The starting design is a 120-residue nanobody (VHH) modelled against an anti-sigma factor antagonist from Leptospira.

Target sequence: MLIRSEIRENHIVLTVLEDILMDNSRDFHSEFEESMKTGNPEIISFFLGKVKFIDSSGIGIIIKVRNQVREKNGIVNIFGLNKSLNSVFRLSGLDKIVNLYTSEEFLSKYPIFQEFVDQNSK

Starting binder: QVQLVESGGGVVQPGRSLRLSCAASGFSVRDNAIGWYRQAPGKQRELVASIGTFEGFINYADSVKGRFTISRDNSKNTMYLQMNSLKPEDTAVYYCATVLVGRGYLSIYWGQGTQVTVSS

Structure prediction before any mutation:
Amino acid sequence: MLIRSEIRENHIVLTVLEDILMDNSRDFHSEFEESMKTGNPEIISFFLGKVKFIDSSGIGIIIKVRNQVREKNGIVNIFGLNKSLNSVFRLSGLDKIVNLYTSEEFLSKYPIFQEFVDQNSK
Amino acid sequence: QVQLVESGGGVVQPGRSLRLSCAASGFSVRDNAIGWYRQAPGKQRELVASIGTFEGFINYADSVKGRFTISRDNSKNTMYLQMNSLKPEDTAVYYCATVLVGRGYLSIYWGQGTQVTVSS
């Protein structure tokens, strides 16, 4: 299991449980697609608080997922990145394609996930 | 192998201009995200300007918009930061940076930094 999902209204939070690398990118994408079969979420938020490393395949999967969600007029958020990965995403310009939040910013915008953030905060 | 070397820092009066250069080796400034960060005393390092890899996007911090310009010269494998109308608040160590695949993962790589001091 690479993704654990929690849904509230039209918003699904996907907890990423392992680094997103070439060895697991196909399985990651398959689990994402399975998660999207429940309900019809318009807001898709990836919690990456457990992710330490990502390679070019992992970036490619994030872009693939973003394009799939965009085709259905959905929104992709990412939150909980460590400082190193946050710098990678911002310098690369990924923050212009997906919304990046700290967990605090995420909660401010989506208070319905208060329990989730409390349980997954360090 | 990867090396980023900043130059062009110095001490200048408010309102003056400086041009920072960052010579790159071991990667191409054409093909990779590049940017300038700064760190003022007692502050966290912040992104000042960048040229991203996605959609060719150029980004500036709000505090420098209209005053600073990032550019690159692909033939010299060099990136630049033109800093006009400098203010005391711009005083910081300026670092050039890139994102590369290193040891199988995406990592940010930093130059050594060059000091810019704006004082009267």

Residues are numbered sequentially along each chain, not by an antibody scheme. Every structure and every effect on binding described here is computed, not measured.

The binder gathers Ala33 of CDR1, framework residue Tyr37, and Val99 and Ile108 of CDR3 around Leu91 on a target helix. In CDR2, Thr53 hydrogen-bonds to target Ser92, Phe54 rests on a largely hydrophobic patch that includes target Ile59, Ile63 and Ile97, and Phe57 and Asn59 meet target Lys96. In CDR3, Tyr105 lies against target Phe53, while Leu106 forms a backbone hydrogen bond with target Ile54. Each trial mutates the parent sequence, meaning the best design so far, and is compared with it.

## Trial 1: E55L and Y105V

With E55L and Y105V in place, the binder is predicted to roughly match the parent sequence. Glu55 has no stable contact, and its leucine replacement only grazes target Ile97. Valine at 105 keeps the tyrosine's contact with target Phe53. Binder Tyr37 trades its packing against target Leu91 for a hydrogen bond to the Ser87 backbone. Neither mutation is kept.

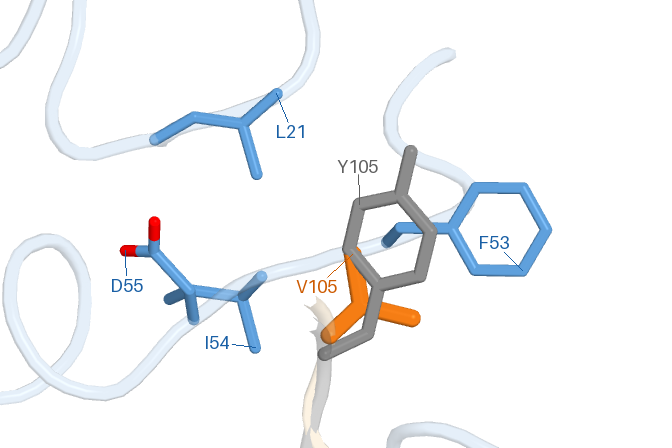
Y105V beside target Leu21, Phe53, Ile54 and Asp55, with the old side chain gray, the new one orange and the target's residues blue. These views use one predicted model apiece and draw its polar contacts as dashes; the text counts only contacts that most of the models share.

## Trial 2: S28T and G52S

With S28T and G52S, this binder is expected to grip the target about as well as before. Position 28 makes no lasting contact as either residue. Ser52 settles against target Ser92, which glycine only brushes, but binder Thr53 loses its backbone hydrogen bond there and Phe54 leaves target Leu94. The gain and losses may cancel, and the parent sequence stands.

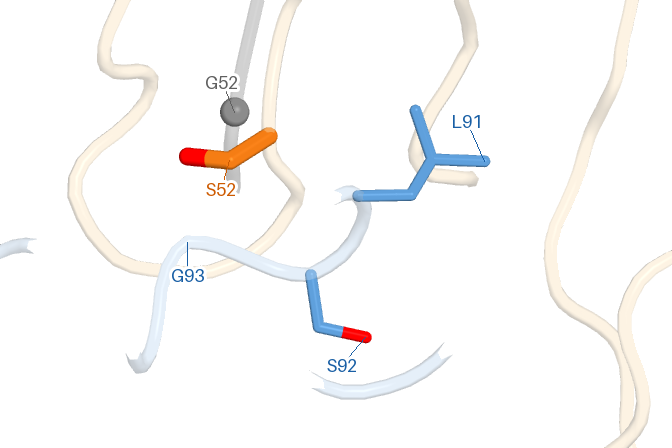
G52S with target Leu91, Ser92 and Gly93.

## Trial 3: Y105V

According to the prediction, Y105V makes the binder no better or worse at holding the target. Valine again reaches target Phe53, so this contact appears not to need an aromatic ring. The result also suggests that E55L adds little in trial 1. Tyr105 stays.

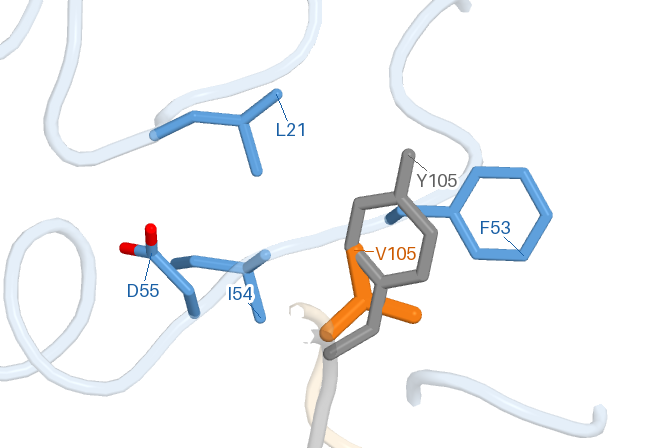
Y105V near target Leu21, Phe53, Ile54 and Asp55.

## Trial 4: S50L and T53S

In predicted binding, the S50L and T53S variant is severely impaired, and it is dropped. It cannot be placed reliably on the target, so its contacts are unknown. In the parent sequence, Ser50 lightly touches target Leu91 and Thr53 bonds to Ser92. Leucine may crowd the interface, or serine may loosen CDR2, but the pair cannot separate these possibilities.

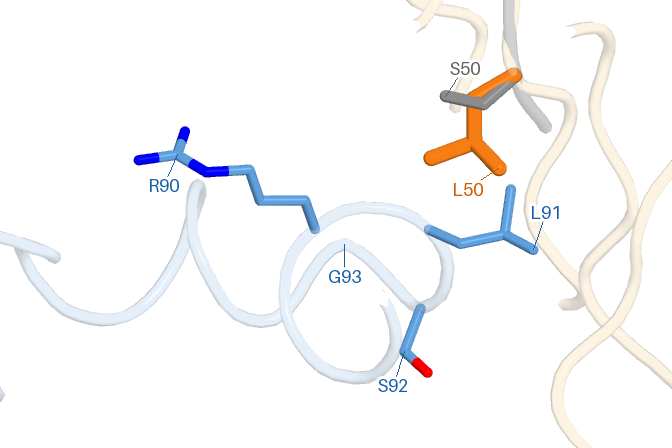
S50L, overlaid on the parent's pose, with target Arg90, Leu91, Ser92 and Gly93.

## Trial 5: F54M and A97Y

With F54M and A97Y in place, the binder falls far below the parent sequence in the prediction, and no dependable complex emerges. Methionine replaces the flat ring on the target's isoleucine patch with a flexible chain. Tyrosine adds considerable bulk where Ala97 just reaches target Leu91. Either could be responsible, and both are discarded.

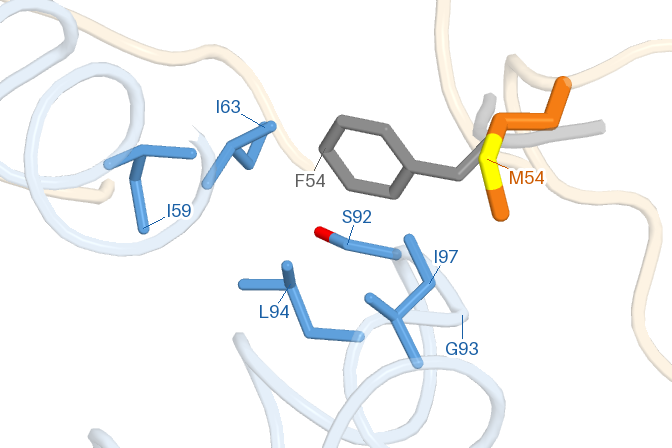
F54M, overlaid on the parent's pose, with target residues including Ile59, Ile63 and Ile97.

## Trial 6: T53H and N59E

With T53H and N59E, this binder has a weaker modelled grip and is set aside. The mutations replace hydrogen-bonding partners of target Ser92 and Lys96. Glutamate might seem a natural match for lysine, but target Asp95 is next door and could repel it. The variant's position is too uncertain to confirm this.

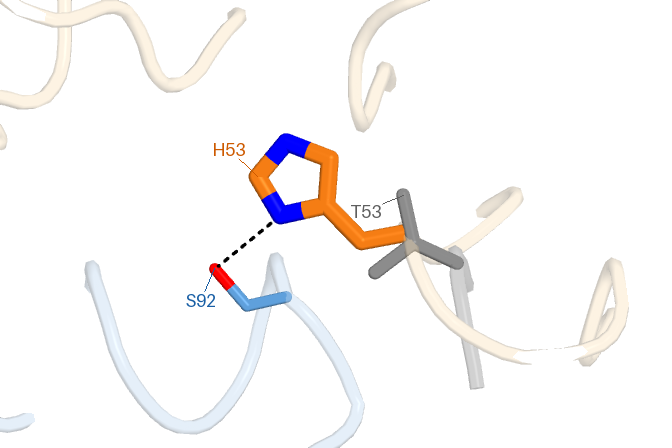
T53H beside target Ser92.

## Trial 7: E55Y and I108V

According to the prediction, E55Y and I108V make the binder better at holding the target. Tyr55 lies against target Ile97, where glutamate has no steady partner. Val108, though smaller than isoleucine, adds target Ser87 and Val88 to the existing Leu91 contact, perhaps because a shorter side chain lets CDR3 sit closer to the helix. Either mutation could supply the gain, and both enter the parent sequence.

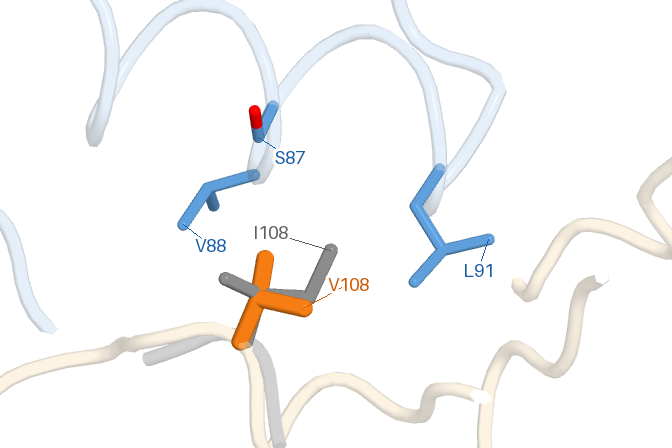
I108V with target Ser87, Val88 and Leu91.

## Trial 8: A33K and L106F

Computed binding for the A33K and L106F variant is greatly impaired, with no trustworthy pose. Lysine puts a long, charged chain where Ala33 meets hydrophobic target Leu91. Phenylalanine may fit poorly into Leu106's place among target Asp55, Ile59 and Val88. Neither is carried forward.

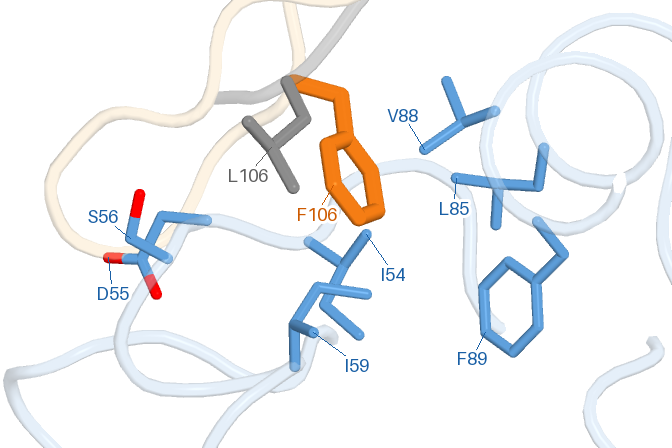
L106F, overlaid on the parent's pose, with target residues including Ile54, Asp55, Ile59 and Val88.

## Trial 9: V101T

With V101T in place, the binder is predicted to outperform the parent sequence, and the mutation is kept. This CDR3 position only skims target Ser56 before and after, while binder Phe54 loses its contact with target Leu94. Threonine's hydroxyl may suit a polar neighbor, but the contacts do not explain the gain.

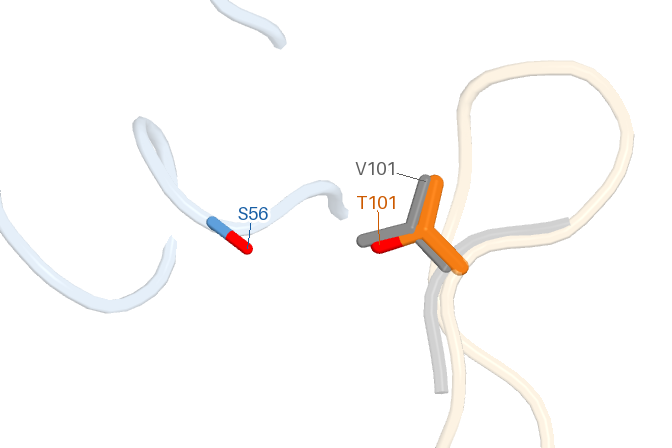
V101T next to target Ser56.

## Trial 10: F54S

With F54S, this binder is expected to grip the target less well. Phenylalanine covers target Ile59, Ile63 and Ser92, whereas serine holds on to nothing. The backbone hydrogen bond from Thr53 to target Ser92 also goes, as does the bond from Asn59 to target Lys96. This single mutation suggests that the ring both covers hydrophobic surface and steadies the rest of CDR2. Serine is not adopted.

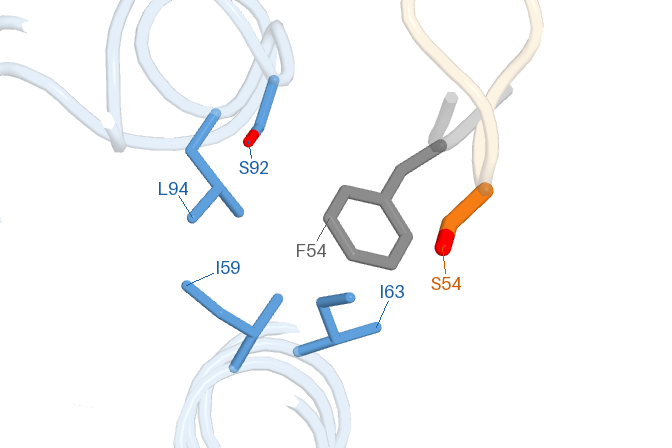
F54S with target Ile59, Ile63, Ser92 and Leu94.

## Trial 11: F57D, N59H and V108Q

According to the prediction, F57D, N59H and V108Q make the binder far worse at holding the target, and its placement becomes uncertain. Aspartate removes the ring lying on target Lys96 and Ile97, histidine replaces a hydrogen-bonding partner of Lys96, and glutamine brings a polar group toward target Val88 and Leu91. Lost hydrophobic packing is a plausible cause, though no one mutation can be blamed. All are dropped.

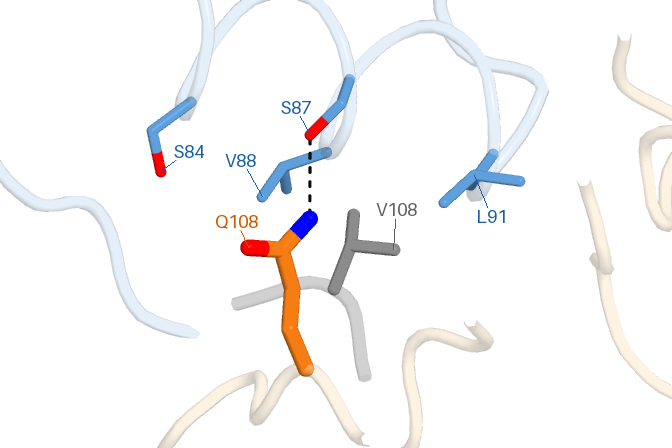
V108Q with target Ser84, Ser87, Val88 and Leu91.

## Trial 12: F54Y and S107Q

In modelled binding, the F54Y and S107Q variant is improved, and it becomes the parent sequence. Tyr54 preserves the ring's contacts with target Ile59, Ile63 and Ser92 and also reaches Leu94. Position 107 only brushes target Val88 as either residue, and binder Val108 slips off target Leu91. The contacts point toward the tyrosine, but its effect is not isolated.

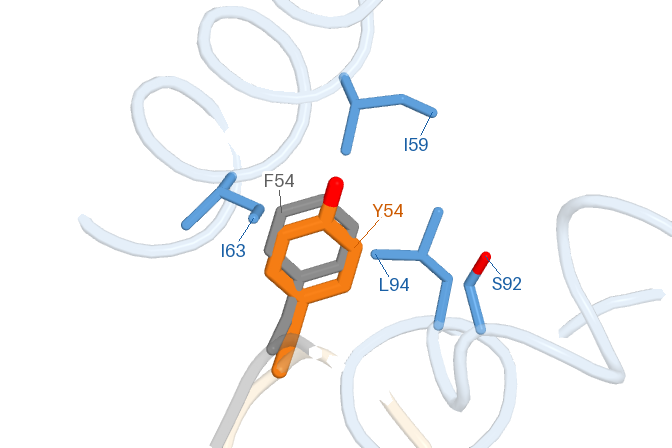
F54Y among target Ile59, Ile63, Ser92 and Leu94.

## Trial 13: G52T, T53A and L106V

With G52T, T53A and L106V in place, the binder is predicted to underperform the parent sequence by a wide margin. Without a reliable pose, explanations are tentative. Threonine may crowd the spot where Gly52 approaches target Leu91 to Gly93, alanine trims the residue bonded to target Ser92, and valine may fall short of target Ile59 and Val88. None is retained.

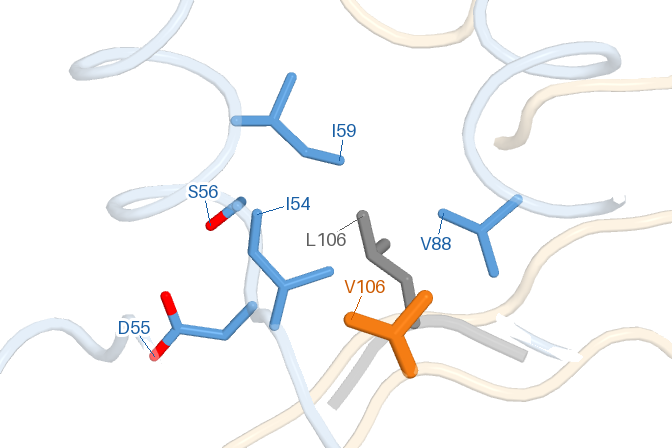
L106V with target Ile54, Asp55, Ser56, Ile59 and Val88.

## Trial 14: A97R and V108Y

With A97R and V108Y, this binder has a much weaker computed grip and no well-defined position on the target. Both mutations put large side chains where small ones face the target helix bearing Ser87, Val88 and Leu91. Crowding is a reasonable inference, possibly compounded by burying arginine's charge. The parent sequence is unchanged.

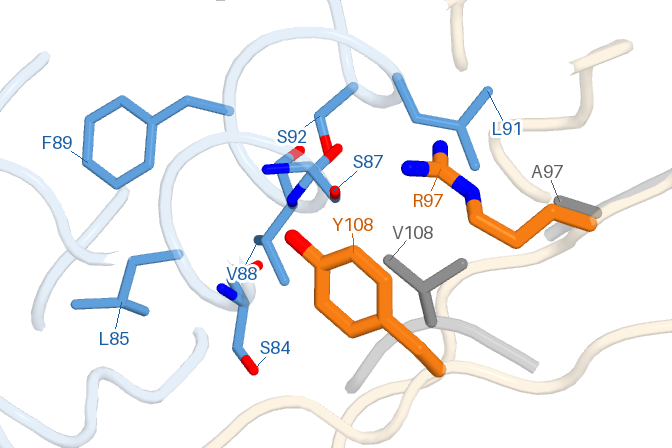
V108Y and A97R, overlaid on the parent's pose, with target residues including Ser87, Val88 and Leu91.

## Trial 15: T53Y and N59D

According to the prediction, T53Y and N59D make the binder worse at holding the target. Tyr53 keeps the backbone hydrogen bond to target Ser92. Asp59 turns the hydrogen bond with target Lys96 into a salt bridge, but also sits close to negatively charged target Asp95. Repulsion may outweigh the attraction, or the bulky tyrosine may carry its own cost. Both mutations are left behind.

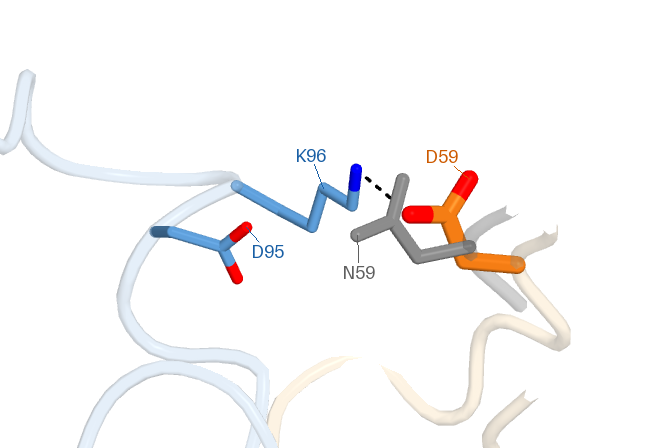
N59D beside target Asp95 and Lys96.

## Trial 16: Y54D and Y55N

Predicted binding for the Y54D and Y55N variant is impaired, so it is not taken forward. The two tyrosines together cover target Ile59, Ile63, Ser92, Leu94 and Ile97, while their small polar replacements make no stable contact. Binder Ala33 also parts from target Leu91, Phe57 parts from Ile97, and Thr53 loses its backbone bond to Ser92. As with F54S, removing ring surface seems to unsettle the neighbors.

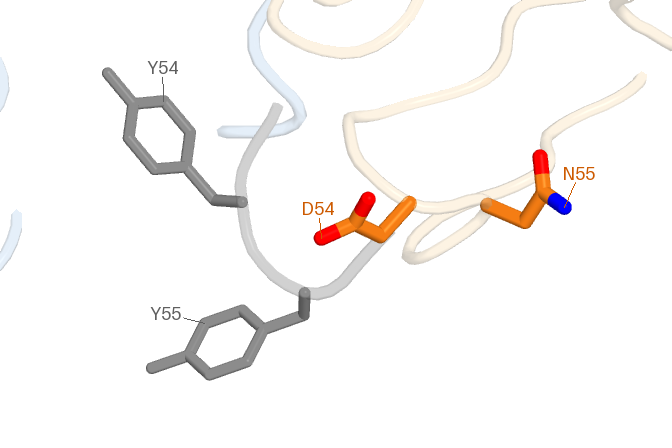
Y54D and Y55N, with the parent overlaid on the variant's pose and no target residue near enough to draw.

## Trial 17: G52A, Y55L and Q107V

With G52A, Y55L and Q107V in place, the binder is predicted to outperform the parent sequence, and all three are kept. Ala52 adds target Arg90 to glycine's light contacts, while Leu55 and Val107 lose touch with target Ile97 and Val88, respectively. CDR2 also rearranges its backbone bonds: Thr53 now bonds to target Leu91 and rests against Ser92, and Tyr54 takes over the bond to Ser92 while giving up its packing there and on Ile59. This reseating may underlie the gain, but cannot be assigned to one mutation.

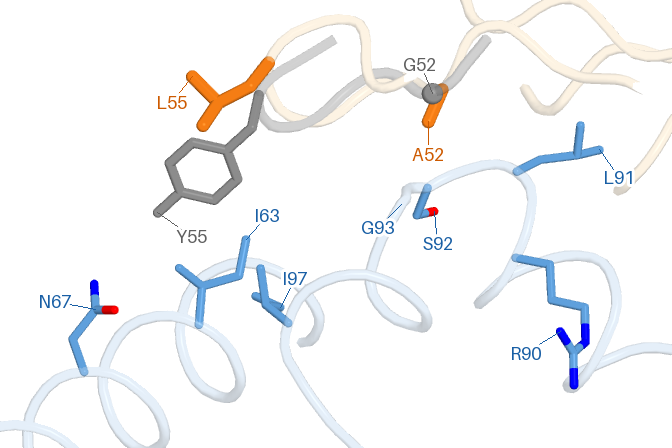
G52A and Y55L with target residues including Ile63, Arg90, Leu91, Ser92 and Ile97.

## The best design and what the target favors

The trial 17 variant is the best overall, with far better predicted binding than the start and a confidently modelled interface. Relative to the start, it carries G52A, F54Y, E55L, V101T, S107V and I108V.

Final binder: QVQLVESGGGVVQPGRSLRLSCAASGFSVRDNAIGWYRQAPGKQRELVASIATYLGFINYADSVKGRFTISRDNSKNTMYLQMNSLKPEDTAVYYCATVLTGRGYLVVYWGQGTQVTVSS

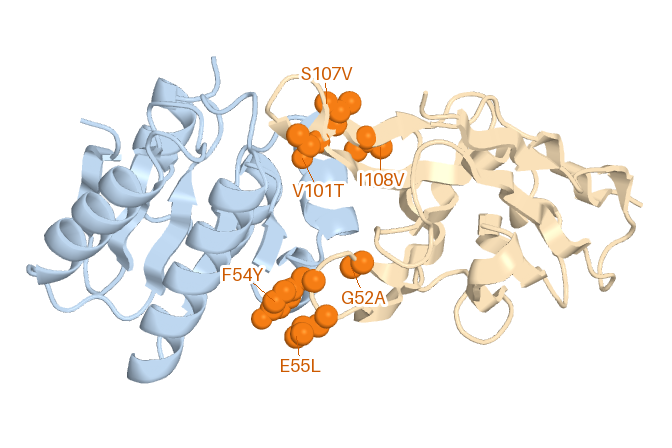
The whole final complex, with the target pale blue, the binder pale orange and side chains that differ from the start as orange spheres.

The predictions favor a close hydrophobic fit around target Val88 and Leu91, supplied by binder Ala33, Tyr37, Val99, Leu106 and Val108, with Leu106 also bonding to the backbone of target Ile54. Variants that put larger or charged residues at binder positions 33, 50, 97 or 108, or resize Leu106, all fare much worse, though always with other mutations present.

In CDR2, they favor an aromatic ring at 54 facing the target's isoleucines, a small residue at 52, and Thr53, with backbone hydrogen bonds to target Leu91 and Ser92. Phe57 and neutral Asn59 suit the target stretch from Asp95 to Ile97. The results argue against small polar residues at 54 and, less directly, against acids at 59.

At the edges, the predictions are more permissive. Position 105 accepts tyrosine or valine, positions 55 and 107 need no firm contact, and threonine is preferred to valine at 101 even though it scarcely meets the target.